The target was a bacterial nucleotidyltransferase domain-containing protein.

Target sequence: MTMLIQVDEHLATQEITPELLDYIVQKIVREINPQKIILFGSRARGDFRPDSDIDLFIVYDGEEPNRTVLRRLGHLLWGYPFGVDMIVNKPEQVRQNLEGRNPLYLYHIFQDGMVLYERR

Starting minibinder sequence: HRYEEIIRMVLLALQNGNDDDQLLRIIAKAFAEKNGDDAEQLEAILEYGRDNPADEEELRDRFDALQ

A model of the two together, with the target as the first chain:
């Protein structure tokens, strides 16, 4: 596996601890000032394997297109020993998917998920 | 039943403007974890459906063959 050339030593680990998660959250917050970050998937449910990805759902109410935001976050977080998958939504997208009763949103993200960060 | 559920997850997410780059991967993982399926195989099936929208019968056949 190819790693980034030691850009951020705090991320150069395979061990996914609460401390690593908090560091990742703060790095995202400083980069894009999101409204909310939710951990979902096996790590939120507690049935993860050591090599399970970190799955993050990010509510972003800023002006940039979501694909641009995702690319910026990928430059910060991809290429390290842990896997991270991210979805970026505007608040209106969240509302529309919940109103439409999308099972991904209703159950896997909002029911099973754990809020890691929420802007006051 | 299961086929219609995952197609609904994909279509609603796309209809509401989600970015495609990781959408199918994340949906495949969420569905496979719930149902005990192989997430990589399921992602490939969803990518086939995205790339071959007129071929619903083949897509359903591939989904039904999933173990």

All structures and outcomes described here were computed, and none rests on a binding measurement.

## Step 1: Arg25→Tyr

Arg25→Tyr, in the binder's second helix, ranked lower than the starting sequence, which remained the working design. The replacement exchanged a flexible cation for a neutral aromatic ring. Neither sequence could be placed reliably on the target, so no contact could account for the difference.

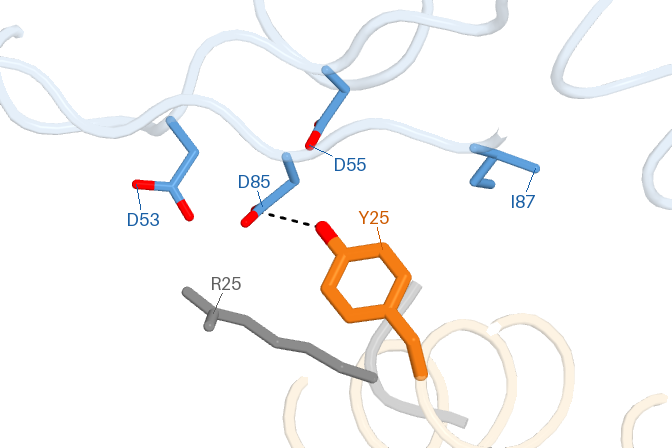
Arg25→Tyr, with the old side chain in gray, the new one in orange, and target Asp53, Asp55, Asp85 and Ile87 in blue. Only one of the repeated predictions is pictured each time, with dashes for its possible hydrogen bonds; only those that persist from model to model count as bonds in the text.

## Step 2: Asn16→Gln

With Asn16→Gln in its first helix, the binder was predicted to bind worse, and asparagine was kept. Glutamine offered the same amide on a slightly longer stem, but the binding mode was still uncertain and gave no explanation.

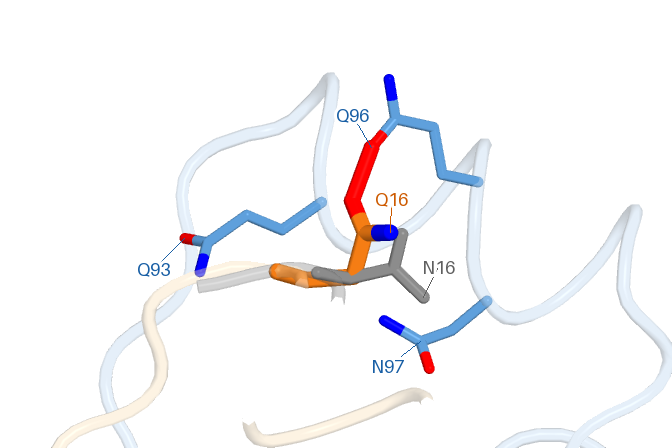
Asn16→Gln beside target Gln93, Gln96 and Asn97.

## Step 3: Ala13→Ser

The first-helix replacement Ala13→Ser ranked higher and entered the working design. The binder now took up a well-defined position, in which Ser13 formed a hydrogen bond with target Asn102. Alanine's methyl group could make no such bond, and the added hydroxyl probably helped to orient the helix at little cost in bulk.

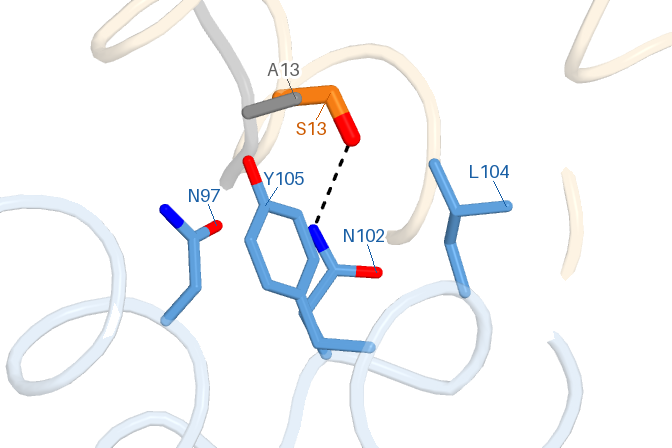
Ala13→Ser with target Asn97, Asn102, Leu104 and Tyr105.

## Step 4: Ile26→Phe and Ile27→Lys

Made together in the second helix, Ile26→Phe and Ile27→Lys gave a variant predicted to bind far more weakly, and both were discarded. Binder Ile26 had rested against target Phe40, Asp85 and Ile87, and binder Ile27 against target Leu104. Afterwards the binder had no dependable placement. A bulky ring may have crowded this largely nonpolar patch, or lysine may have brought a charge that was costly to bury; the two effects were not separated.

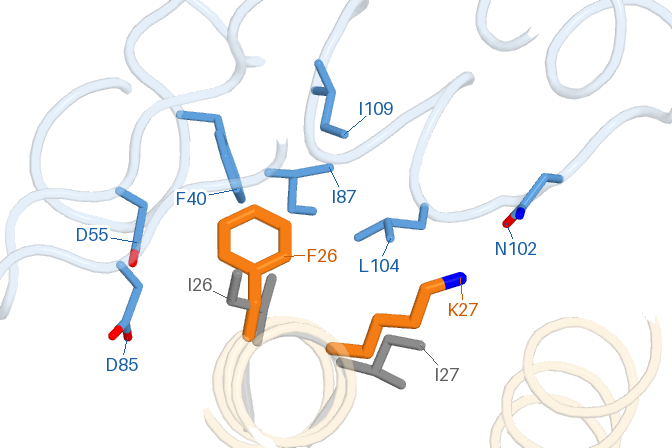
Ile26→Phe and Ile27→Lys, superimposed on the earlier design's pose, with target Phe40, Asp85, Ile87 and Leu104.

## Step 5: Leu12→Asn and Asn18→Asp

Leu12→Asn in the first helix, combined with Asn18→Asp in the following loop, ranked far lower and was not adopted. Binder Leu12 had lain against target Asn102, while binder Asn18 only grazed target Val88. The variant's orientation was unresolved. Either the loss of leucine's nonpolar surface or the new charge in the loop could have been responsible.

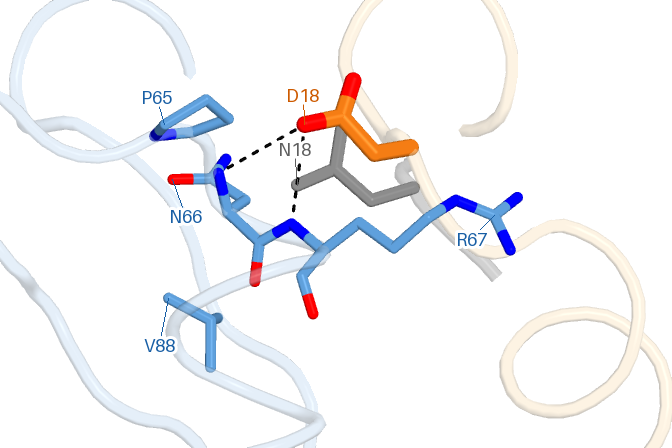
Asn18→Asp near target Pro65, Asn66, Arg67 and Val88.

## Step 6: Ala30→Glu

Ala30→Glu, in the second helix, left the ranking essentially unchanged, so alanine stayed. Glutamate preserved alanine's packing against target His108, added a hydrogen bond to it and formed a salt bridge with target Arg45. Elsewhere, binder Asp19 paired with target Arg67. However, the new carboxylate also lay near target Asp55, and that repulsion, with the cost of shedding water, may have cancelled the gains.

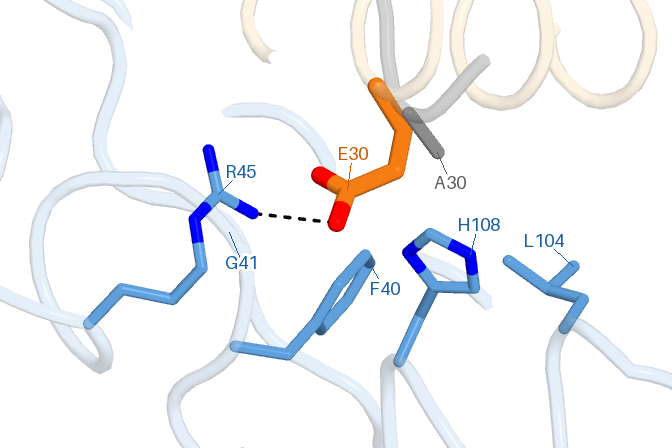
Ala30→Glu among target Phe40, Arg45, Leu104 and His108.

## Step 7: Arg8→Gln

The binder was predicted to bind better with Arg8→Gln in the first helix, and this replacement was carried forward. Neither side chain made a persistent contact with the target, although a salt bridge appeared between binder Asp19 and target Arg67. The same bridge had brought no net gain in step 6, so the contacts did not clearly explain the improvement.

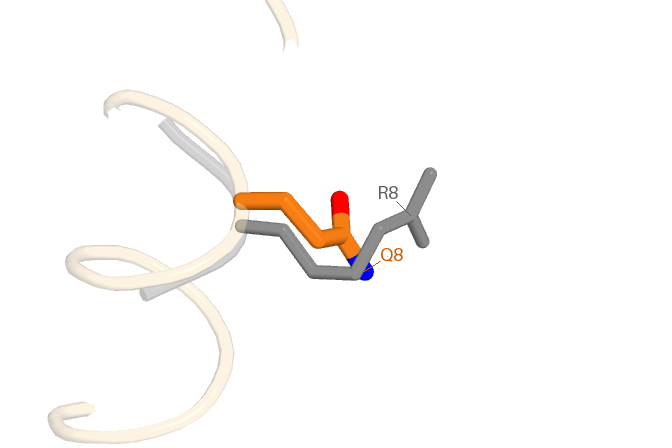
Arg8→Gln, with no target residue near enough to be shown.

## Step 8: Leu12→Val

Leu12→Val, alone in the first helix, ranked far lower, and leucine was retained. With leucine the binder had packed against target Asn102; with valine it no longer settled into a credible pose. Since both residues are nonpolar, the result suggested that leucine's longer reach, or its greater preference for a helix, mattered here.

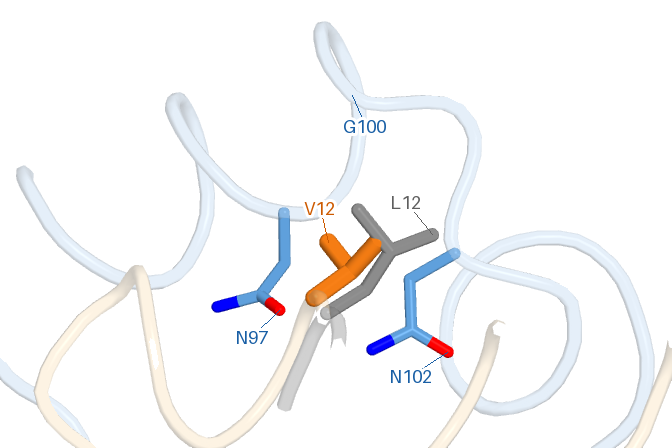
Leu12→Val facing target Asn97, Gly100 and Asn102.

## Step 9: Val10→Tyr

A variant carrying Val10→Tyr in the first helix was predicted to bind more weakly and was set aside. Neither residue engaged the target consistently, but binder Glu33 now came close to the similarly charged target Asp55. The large ring may have disturbed the binder's own packing and so shifted the interface.

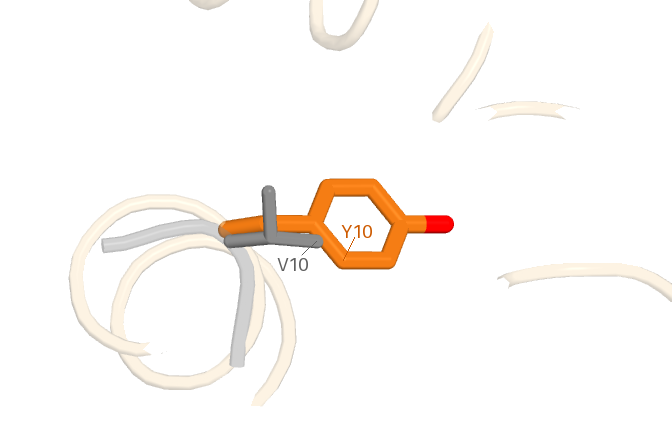
Val10→Tyr, with no target residue within drawing range.

## Step 10: Gln22→Lys and Lys29→Leu

The second-helix pair Gln22→Lys and Lys29→Leu ranked far below the working design and was dropped. Binder Gln22 had hydrogen-bonded to the backbone of target Met86, and binder Lys29 had formed salt bridges with target Asp53, Asp55 and Asp85. No reliable complex emerged for the variant. Removing a cation from that acidic cluster was a plausible cause, although the loss of the glutamine amide could also have contributed.

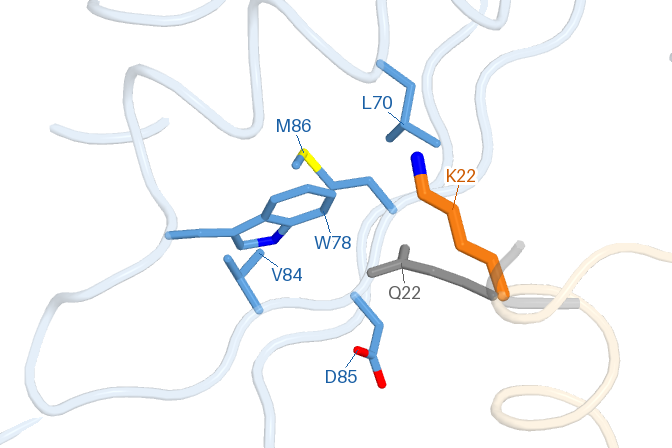
Gln22→Lys, overlaid on the earlier design's pose, with target Leu70, Trp78, Asp85 and Met86.

## Step 11: Ala30→Ser and Tyr48→Lys

With Ala30→Ser in the second helix and Tyr48→Lys in the third, the binder was predicted to bind far more tightly, and both joined the working design. Serine packed against target His108 as alanine had, while binder position 48 had no lasting target contact in either form.

The new interactions arose elsewhere. Binder Glu5 hydrogen-bonded to target His108, binder Met9 packed against the same histidine, and binder Arg25 formed a salt bridge with target Asp53. The helices may have seated themselves better, but neither replacement could be credited alone.

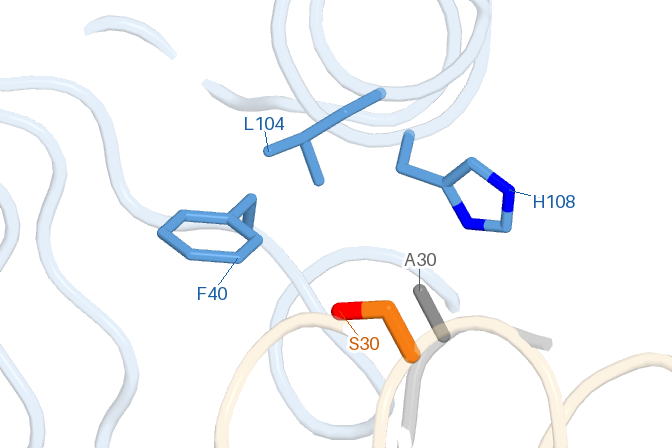
Ala30→Ser with target Phe40, Leu104 and His108.

## Step 12: Leu12→Val

Repeated on the new working design, Leu12→Val ranked lower and was not kept. This time the complex remained defined, with valine against target Gly100 as well as Asn102, leucine's partner. Binder Asn16, one helical turn away, lost its hydrogen bond to target Asn97. Accommodating the shorter, β-branched side chain may have upset the neighboring polar contact.

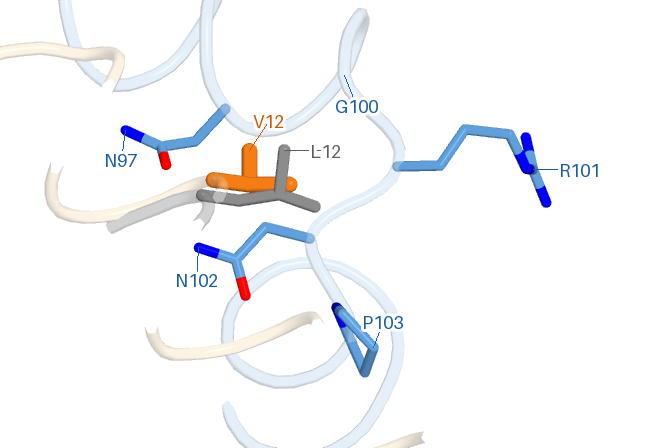
Leu12→Val alongside target Asn97, Gly100, Arg101, Asn102 and Pro103.

## Step 13: Leu23→Thr and Gly49→Ala

Leu23→Thr in the second helix and Gly49→Ala in the third together ranked higher, and both were adopted. Threonine brushed target Ile87, whereas leucine had made no stable contact; binder position 49 made none before or after. Binder Asn18 gained a hydrogen bond to target Gln93, and binder Gln22 gained packing against target Leu70 and a hydrogen bond to target Asp85.

In exchange, binder Met9 and Asn16 lost their packing against target His108 and Gln96, respectively, and the backbone of binder Gly17 lost its hydrogen bond to target Gln93. Threonine may have adjusted the fit, or alanine may have steadied its helix.

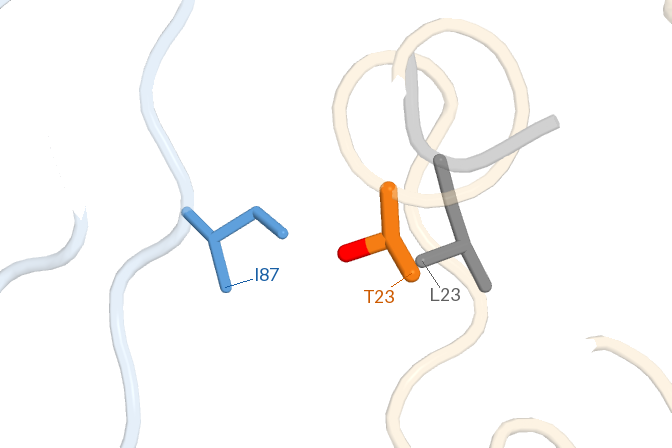
Leu23→Thr next to target Ile87.

## Step 14: Glu4→Asp

Predicted binding was about the same after Glu4→Asp in the first helix, and glutamate remained. Neither residue held a contact with the target and the charge was conserved, which was consistent with a neutral result.

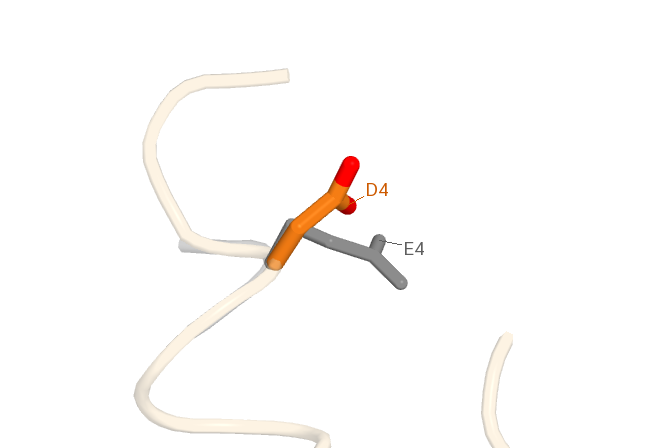
Glu4→Asp, with no target residue close enough to appear.

## Step 15: Leu12→Val and Lys34→Glu

When Leu12→Val was paired with Lys34→Glu in the second helix, the variant was predicted to bind far worse, and neither was retained. Valine touched target Asn97 and Gly100 in addition to Asn102, and glutamate packed against target His108, which lysine had only skimmed. Binder Met9 gained a backbone hydrogen bond to target Asn102 and packing against target His108, while binder Asn16 met target Gln96.

These added contacts did not explain the decline. Valine had already been unfavorable on its own, and the charge reversal may have compounded its effect.

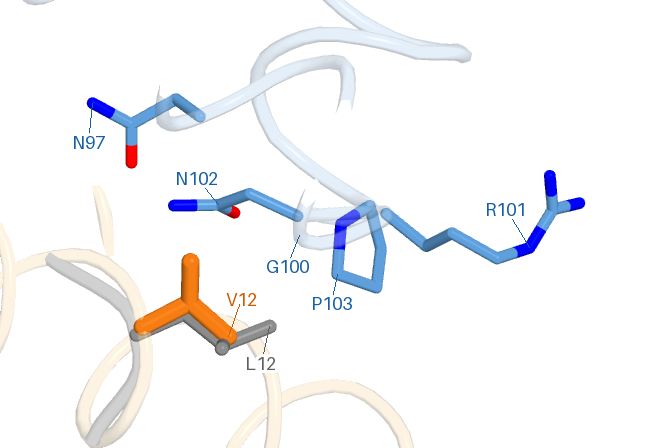
Leu12→Val shown with target Asn97, Gly100 and Asn102.

## Step 16: Asp37→Ala and Asp64→Glu

Asp37→Ala in a loop and Asp64→Glu in the fourth helix ranked about level with the working design, which stood unchanged. Neither position had a sustained interaction with the target before or after, which probably accounted for their tolerance.

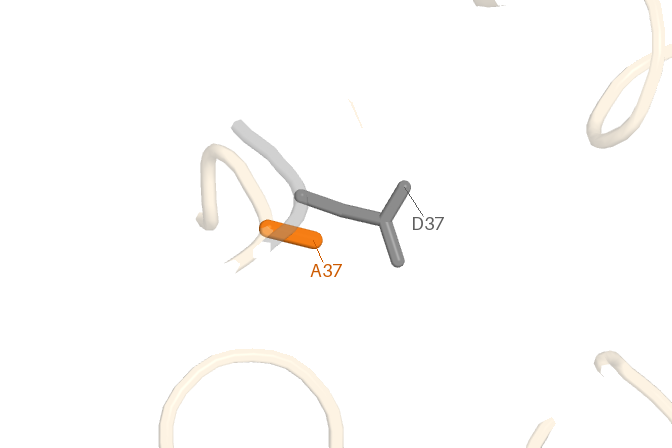
Asp37→Ala, with no target residue close enough to draw.

## Step 17: Gln22→Phe

Gln22→Phe in the second helix ranked far lower, so glutamine was kept. The ring still packed against target Leu70 and Trp78, but could not reproduce glutamine's hydrogen bonds to target Asp85 and the Met86 backbone. Binder Asn18 also lost its hydrogen bond to target Gln93, and binder Arg25 its salt bridge with target Asp53.

The contacts given up in step 13 returned without making good the loss. This site appeared to favor a side chain that could both pack and hydrogen-bond to the target's strand.

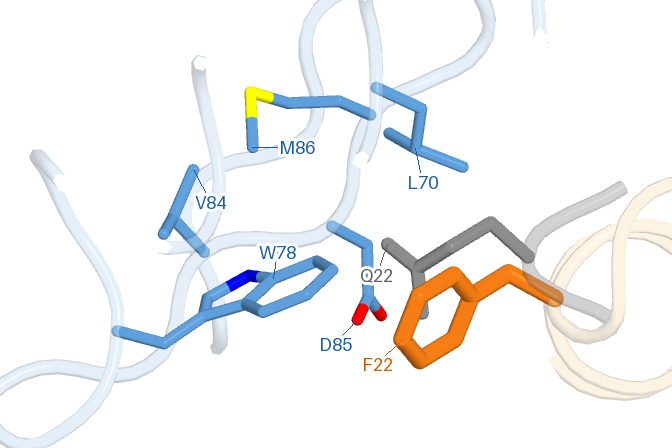
Gln22→Phe among target Leu70, Trp78, Val84, Asp85 and Met86.

## Step 18: Leu11→Met and Leu14→Lys

With Leu11→Met and Leu14→Lys in the first helix, the binder was predicted to bind much more weakly, and both leucines stayed. Neither position contacted the target steadily in either design. Binder Gln22 lost its packing against target Asp85, although the backbone of binder Asn16 hydrogen-bonded to target Gln93, and binder Lys34 gained packing against target His108 and a salt bridge with target Asp112. The leucines may have supported the binder's own core, where lysine would be poorly tolerated, but the interface contacts did not establish this.

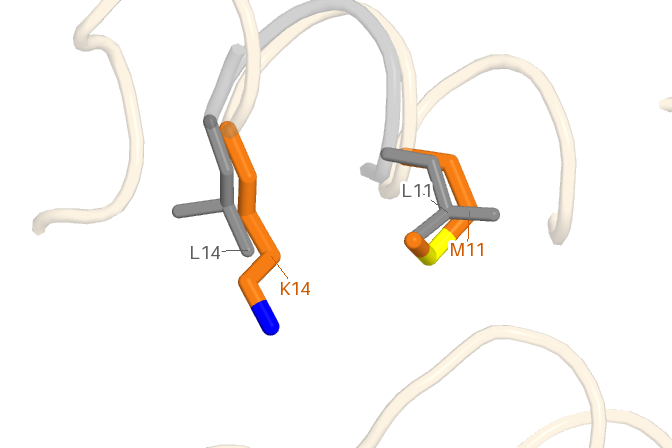
Leu11→Met and Leu14→Lys, with no target residue near enough to include.

## The final design and the target's preferences

The best design was that of step 13, which carried Arg8→Gln, Ala13→Ser, Leu23→Thr, Ala30→Ser, Tyr48→Lys and Gly49→Ala. It ranked far higher than the start, and its interface was predicted with confidence.

Final sequence: HRYEEIIQMVLLSLQNGNDDDQTLRIIAKSFAEKNGDDAEQLEAILEKARDNPADEEELRDRFDALQ

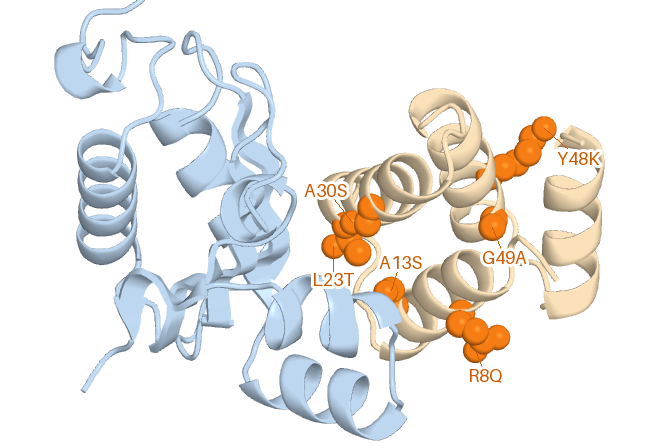
The final complex, with the target in pale blue, the binder in pale orange and the side chains that differ from the start as orange spheres.

The predictions favored a binder that engaged the target through its first two helices and the loop between them. In the first helix, they preferred leucine at position 12 and a small hydroxyl at 13, both against target Asn102. Binder Gln8 and Met9 lay against target Pro103, and binder Glu5 hydrogen-bonded to target His108. Short amides suited the nearby polar surface, where binder Asn16 bonded to target Asn97, and binder Asn18 to target Asn89, Gln93 and Tyr105.

In the second helix, the favored pattern was glutamine at 22 for target Asp85 and the Met86 backbone, with isoleucines at 26 and 27 for the patch around target Phe40, Ile87 and Leu104. Cations at 25 and 29 met the acidic cluster of target Asp53, Asp55 and Asp85. Binder Ser30 sat against target His108, and binder Glu33 paired with target Arg45.

The predictions argued against valine at binder position 12 and aromatic rings at 10, 22 or 25. They also disfavored the paired replacements that removed Lys29 or put lysine in place of Leu14 or Ile27. Additional contacts alone were a poor guide to predicted affinity, which appeared to depend more on matching each side chain's shape, charge and hydrogen bonding to its part of the target.